# Minibinder variants against a Poribacteria epimerase/dehydratase

The target was the NAD-dependent epimerase/dehydratase domain-containing protein from Poribacteria bacterium.

Target sequence: MNILITSAASDLAQELASTLSGEHQIRLTDLVDVETDLEFVRSDLGHDEATNKLVQGIDAIVHVAQLPPSVLAESSQPENTEIDFQTRCTYNLLMAAVEENVPRAIYASTLHLFDSHDEEWTVTEVWRPRPSTDASILSKYLGEFTCREFAREGHMKIACLRLGTLITAEAAANQPFDSTWLEMNDAVHAFECALNTSGERRWEIYHIQSEFPNSRFFINKAKASLEFNPQFSV

Starting binder sequence: GITYEEVVKEAKKLNKLGREGKLEEAKEIFEEVIEKAEEVNPELAEEVLRYLAEVNEDNVSEVAVNVLDAVLEAASADPDYEDD

Predicted starting complex, target first:
Amino acid sequence: MNILITSAASDLAQELASTLSGEHQIRLTDLVDVETDLEFVRSDLGHDEATNKLVQGIDAIVHVAQLPPSVLAESSQPENTEIDFQTRCTYNLLMAAVEENVPRAIYASTLHLFDSHDEEWTVTEVWRPRPSTDASILSKYLGEFTCREFAREGHMKIACLRLGTLITAEAAANQPFDSTWLEMNDAVHAFECALNTSGERRWEIYHIQSEFPNSRFFINKAKASLEFNPQFSV
Amino acid sequence: GITYEEVVKEAKKLNKLGREGKLEEAKEIFEEVIEKAEEVNPELAEEVLRYLAEVNEDNVSEVAVNVLDAVLEAASADPDYEDD
Repeated sequence: MNILITSAASDLAQELASTLSGEHQIRLTDLVDVETDLEFVRSDLGHDEATNKLVQGIDAIVHVAQLPPSVLAESSQPENTEIDFQTRCTYNLLMAAVEENVPRAIYASTLHLFDSHDEEWTVTEVWRPRPSTDASILSKYLGEFTCREFAREGHMKIACLRLGTLITAEAAANQPFDSTWLEMNDAVHAFECALNTSGERRWEIYHIQSEFPNSRFFINKAKASLEFNPQFSV
Repeated sequence: GITYEEVVKEAKKLNKLGREGKLEEAKEIFEEVIEKAEEVNPELAEEVLRYLAEVNEDNVSEVAVNVLDAVLEAASADPDYEDD
């Protein structure tokens, strides 16, 4: 497949590109320049012809949807920047994708949508998120709504992966356990599984984290429907 | 009368007990969920009864999660239900 991966500056996008480039043709994009041997196109995801050209010939979009920390650090209104990126830029990307007949996308959302819920419960995809007014979390939920409408209208099939707290195995070994961890290799595996699954559903939400005895989130939907098989343990 | 909010509240106790592996306490809450669900949605009550028939020490956490999901899905279909 020809796969576009957004947010190329992020650790997740780099790991995805490294793993997927063995079997797929990868195009990377970000708001900032990224040093890479792969095809890279700098893009602000504007409502313009450049965004249509970005997605031409793409079979699947992996919208990692992670702003570079430098962009947030330099913004005079970082909350607006996060909201704009997850909503307006996602809209522009998906509109261009529809116009260029891109059939599918994967949106990286967050399990932090549930941070305001008590930790005593095991949460599933049936639960309604409570993102609060934290802009980084609220913006992801608004991005989910944006993606959902494109999928519901039949323009694209979109899988929403609500990711736990990303961590490398090395970093995890050097800090206290967190029951919401999603280890980087498990994250990459989840995206591979989602890319390899040709379901009939236009819109699906999957909770994705590494598996622990006291995990906060139930991942059986991803295990059953995507063949997700997390391997990280502590 | 019994509302979906009350059924959800009981099913949340079940989720917590199942997470703690407390099978016998969970079975008592299963019966309370069934009783309350019977008043608002007899088909939901029958579904929960089937889960109770299959619950054991090894699956109580997963079964409790599935029961709460079934309750939340049924409640969300009712226009009078206010998600908390």

All structures and outcomes were computed rather than measured, with each effect judged by comparing predicted interfaces.

## The binder's tail and contact helices

The first design changed binder Asp83 to Lys and was predicted to bind much more weakly. In the C-terminal tail, Asp83 had rested against target Arg128 and formed a salt bridge with it. The variant could not be placed reliably, but a positive charge facing that arginine would plausibly be repelled.

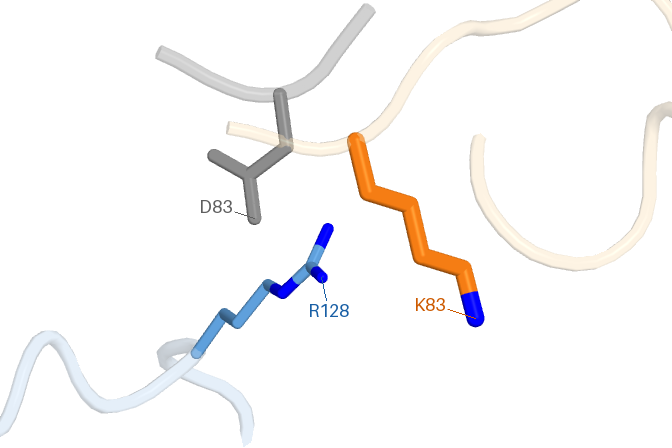
Binder Asp83 to Lys beside target Arg128, with the old side chain gray, the new one orange and the target residue blue. In every panel, a dashed line is a polar contact in that particular model; some don't hold up in repeat predictions, and the text doesn't count them.

Combining Lys16 to Arg, Glu62 to Lys and Leu68 to Ile reduced predicted binding. On helix 1 of the parent, Lys16 paired with target Glu120. On helix 4, Glu62 touched target Phe218 and hydrogen-bonded to target Asn220, while Leu68 met target Trp127. The new binding mode was uncertain, and no substitution could be singled out.

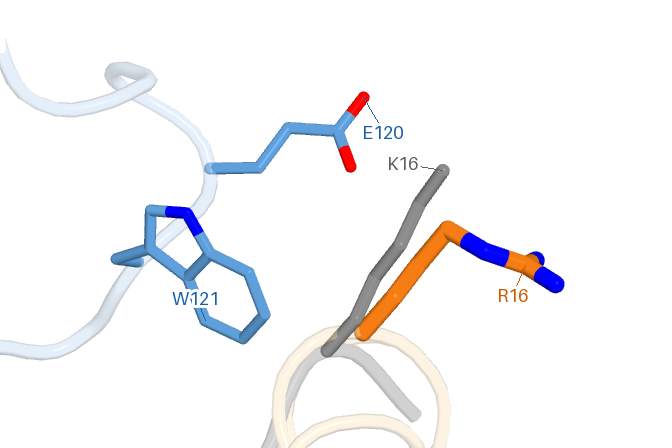
Binder Lys16 to Arg near target Glu120 and Trp121.

With Lys12 to Gly and Leu72 to Ala, the binder underperformed badly in silico. Lys12, on helix 1, had lain against target Trp121 and Trp127, and Leu72, on helix 4, against target Val126 and Trp127. No dependable pose emerged. Shortening both side chains probably uncovered this hydrophobic surface, and glycine may also have loosened the helix.

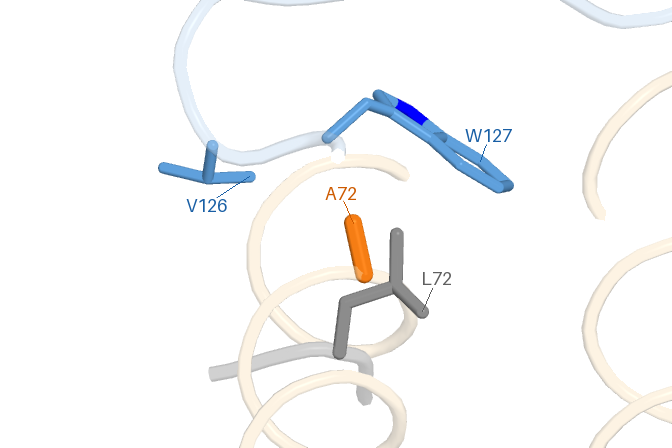
Binder Leu72 to Ala with target Val126 and Trp127.

## Around target Thr122

Changing binder Ser61 to His greatly improved predicted binding, and this design became the parent. The serine, on helix 4, had made no persistent target contact, whereas the longer histidine reached target Thr122 with both packing and a hydrogen bond. Binder Arg19 also rearranged, trading hydrogen bonds to target Thr122 and the Ser215 backbone for others to the backbone of target Glu119 and Trp121.

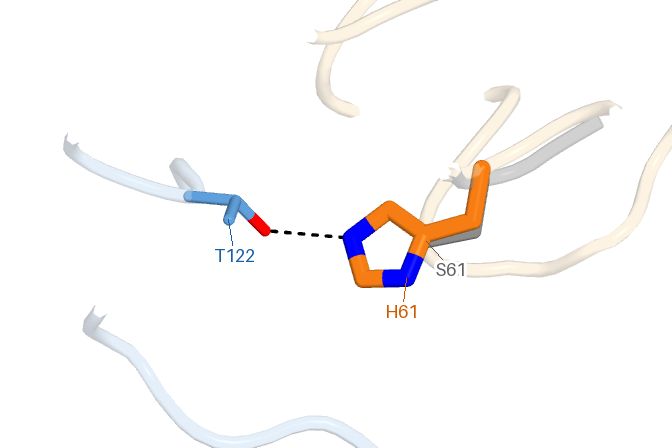
Binder Ser61 to His beside target Thr122.

Substituting binder Arg19 to Glu was predicted to destabilize the complex severely. From helix 1, the arginine had hydrogen-bonded to the target backbone at Glu119, Glu120, Trp121 and Asn214. The variant's placement was uncertain, but glutamate cannot donate hydrogen bonds to carbonyls, and its charge probably suited this acidic loop poorly.

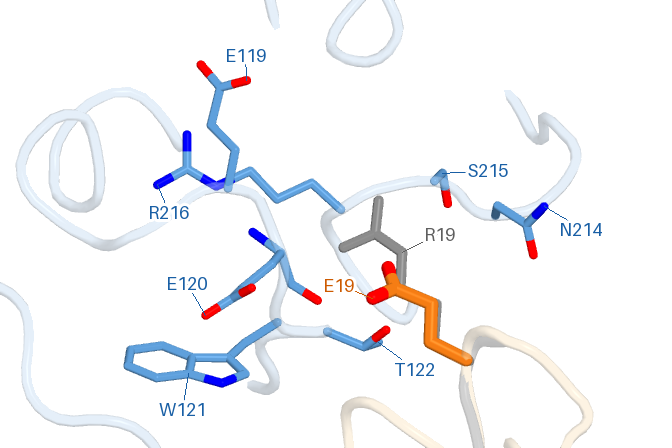
Binder Arg19 to Glu, laid onto the parent's pose, among target Glu119 through Thr122 and Asn214 through Arg216.

## Target Val126 through Arg130

A design carrying Glu62 to Ser, Asp83 to Glu and Asp84 to Trp fell far below the parent in silico. Ser62 kept the contact with target Phe218. Glu83, however, only grazed target Arg128, without the former salt bridge, and Trp84 lost the backbone hydrogen bond to target Arg130. The contacts pointed to a loosened tail, although the substitutions were not separated.

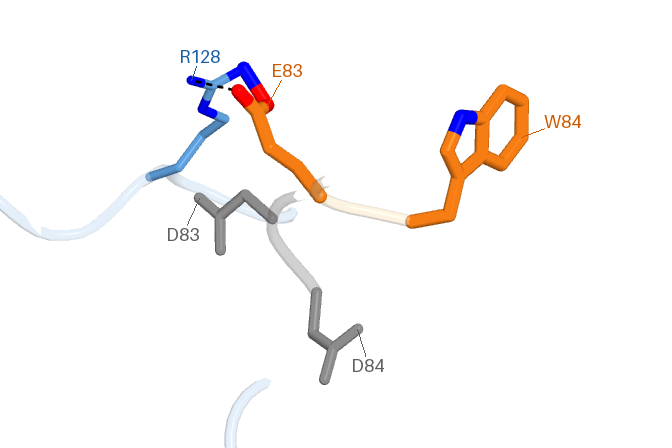
Binder Asp84 to Trp and Asp83 to Glu near target Arg128, with the parent laid onto the new pose.

When binder Leu72 was changed to Trp, predicted binding was reduced. Leucine had touched both target Val126 and Trp127, while tryptophan kept only the latter. Binder Lys12, Lys16 and Asp83 also lost packing against target Trp127, Glu120 and Arg128, respectively, suggesting that the bulky ring shifted the binder's seating.

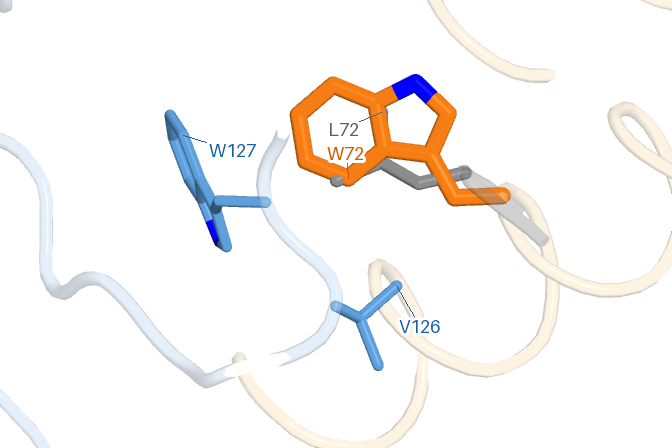
Binder Leu72 to Trp with target Val126 and Trp127.

## The target's acidic loop

The design with Glu20 to Lys and Leu49 to Lys was predicted to bind more tightly, and both substitutions were carried forward. Neither position had steadily touched the target. Lys20, on helix 1, now formed a salt bridge with target Glu120, while Lys49, on helix 3, remained unengaged. Binder Lys16 gained a salt bridge to target Asp118 and packing against target Trp121. Better charge complementarity was a plausible explanation for the pair's effect.

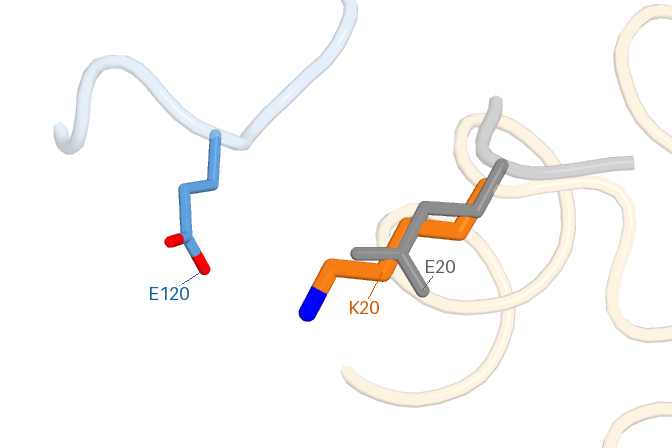
Binder Glu20 to Lys beside target Glu120.

## Along binder helix 4

Together, Asp69 to Met and Leu72 to Val sharply reduced predicted binding. In the parent, Asp69 hydrogen-bonded to target Thr124 and lay against it and target Val126, next to the patch covered by binder Leu72. The variant had no trustworthy pose. Methionine presumably gave up that hydrogen bond, and valine may have been too short to replace leucine.

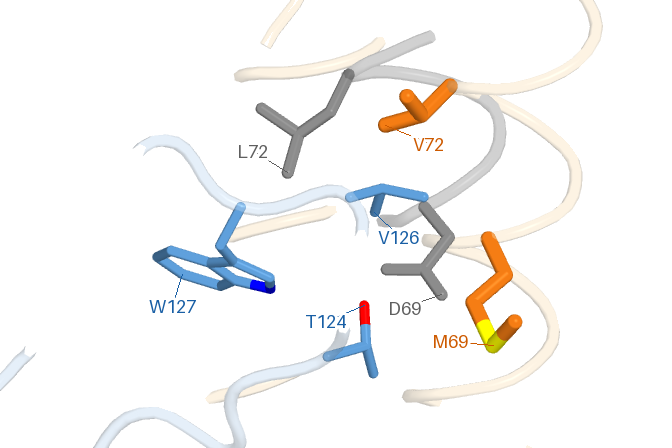
Binder Asp69 to Met and Leu72 to Val with target Thr124, Val126 and Trp127.

A binder with Glu62 to Asn, Leu68 to Ile and Glu73 to Lys underperformed in silico. These positions kept their respective target partners, Phe218, Trp127 and Val126. Binder Asn15 gained contact with target Trp121, and binder Arg19 exchanged its hydrogen bond to the target's Asn214 backbone for one to Thr122. These shifts did not clearly explain the loss.

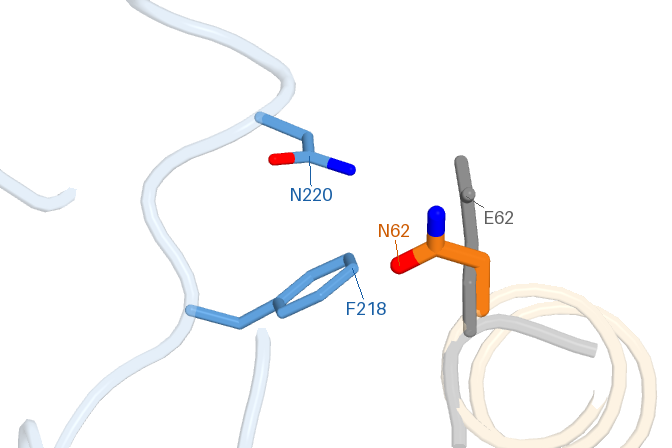
Binder Glu62 to Asn near target Phe218 and Asn220.

A binder with Lys20 to Thr, Ile29 to Glu and Leu68 to Ala outperformed the parent in silico and replaced it. Thr20 gave up the salt bridge to target Glu120, Ala68 no longer reached target Trp127, and position 29, on helix 2, stayed out of contact. Yet target Trp127 gained packing from binder Asn15 and a hydrogen bond from binder Asp69, and binder His61 reached target Phe218. The smaller residue at 68 may have let its neighbours settle closer, but its contribution was not isolated.

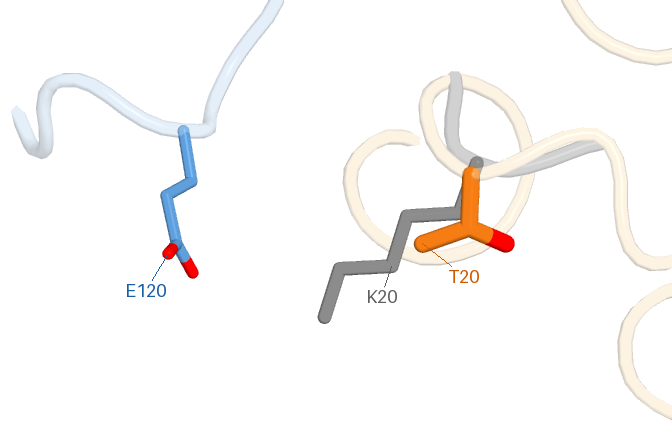
Binder Lys20 to Thr with target Glu120.

On its own, binder Glu73 to Lys left predicted binding essentially unchanged, and the parent was kept. Both side chains leaned on target Val126, probably through their aliphatic stems, which would explain why the charge mattered little.

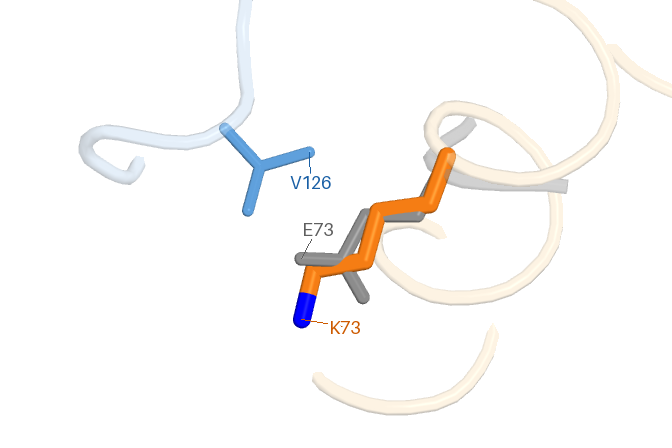
Binder Glu73 to Lys beside target Val126.

The substitution of binder Val65 to Glu was predicted to destabilize the complex strongly. Valine had nestled against target Thr122 and Phe218. Glutamate kept these partners, reached target Thr124 and hydrogen-bonded to target Trp127, while binder Arg19 lost its bond to the target's Trp121 backbone. The cost of burying a charge probably outweighed the added contacts.

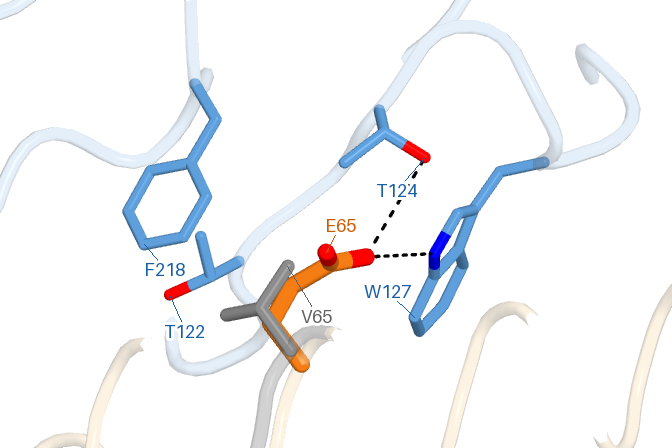
Binder Val65 to Glu among target Thr122, Thr124, Trp127 and Phe218.

## Binder helices 1 and 4 at the target loops

With binder Arg19 changed to Lys, the design performed about the same in silico and was not carried forward. Lysine retained packing against target Asn214 and a hydrogen bond to the target's Ser215 backbone, but lost arginine's other backbone bonds. Set beside the glutamate result, this suggested that a long, positive side chain mattered more than the exact network.

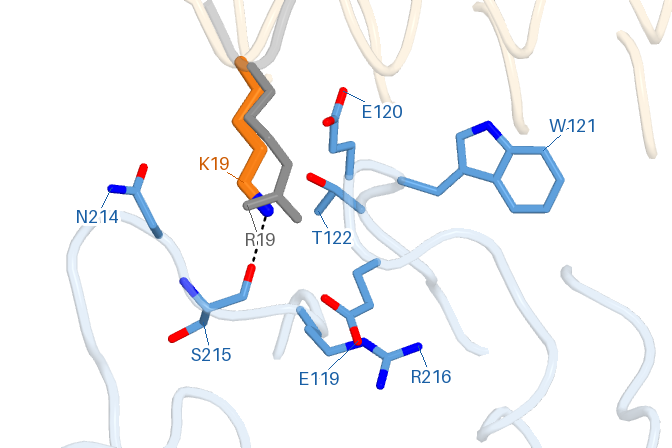
Binder Arg19 to Lys among target Glu119 through Thr122 and Asn214 through Arg216.

Pairing Lys12 to Val with Asp69 to Ile gave a design predicted to bind far more weakly. Val12 still touched target Trp121 but no longer Trp127. Ile69 stayed against target Thr124 and Val126, without aspartate's hydrogen bonds to target Thr124 and Trp127. Binder Asn15 also lost contact with that tryptophan, so a weaker hold around it was a likely cause.

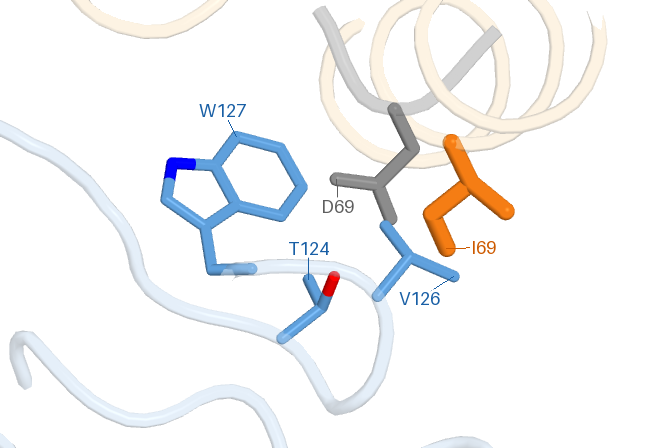
Binder Asp69 to Ile with target Thr124, Val126 and Trp127.

After Asn15 to Ile, Lys49 to Leu and His61 to Ser, predicted binding dropped steeply. In the parent, Asn15 hydrogen-bonded to the target's Thr122 backbone, His61 engaged target Thr122 and Phe218, and Lys49 had no steady partner. The variant could not be positioned with confidence. Given the earlier single substitution at 61, losing histidine probably contributed, though the other changes may have too.

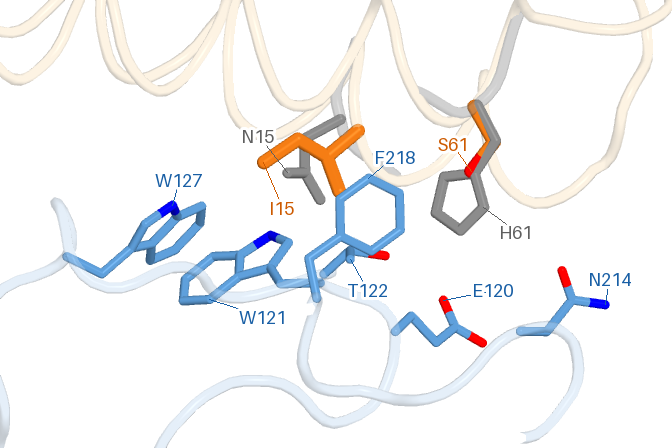
Binder Asn15 to Ile and His61 to Ser, laid onto the parent's pose, near target residues including Thr122, Trp127 and Phe218.

## The whole interface

The best design overall differed from the start by Glu20 to Thr, Ile29 to Glu, Leu49 to Lys, Ser61 to His and Leu68 to Ala. It was predicted to bind far more tightly than the start, with a confidently modelled interface.

Final binder sequence: GITYEEVVKEAKKLNKLGRTGKLEEAKEEFEEVIEKAEEVNPELAEEVKRYLAEVNEDNVHEVAVNVADAVLEAASADPDYEDD

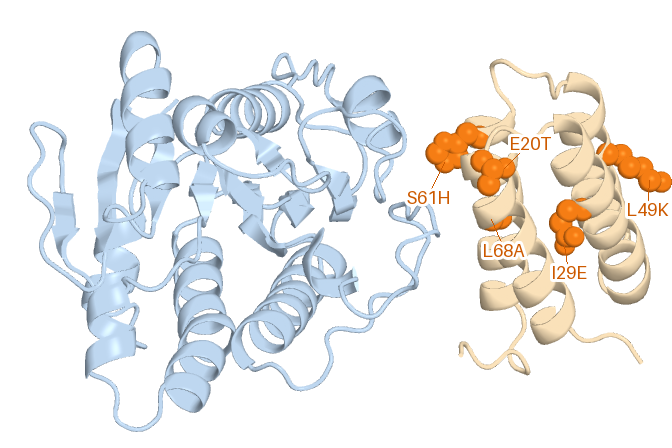
The final complex, with the target pale blue, the binder pale orange and side chains that differ from the start as orange spheres.

The predictions favored a binder that laid helices 1 and 4 across the target's loops. On helix 1, they favored Arg or Lys at 19, alongside Lys16 facing target Asp118 and Glu120, Lys12 spanning target Trp121 and Trp127, and Asn15 bonding to the target backbone. On helix 4, His61 gave the clearest single gain, accompanied by a compact hydrophobic residue at 65, a hydrogen-bond acceptor at 69 and leucine at 72. Alanine was accommodated at 68, and either charge at 73. In the tail, aspartates at 83 and 84 suited target Arg128 and Arg130. The preferences at binder positions 12, 15, 16, 68, 69 and 84 were less certain, since they rested on combined substitutions.

The predictions disfavored a binder with negative charge at 19 or 65, positive charge at 83 or a bulky ring at 72, as well as combinations that shortened Lys12 or Leu72 or made position 69 nonpolar.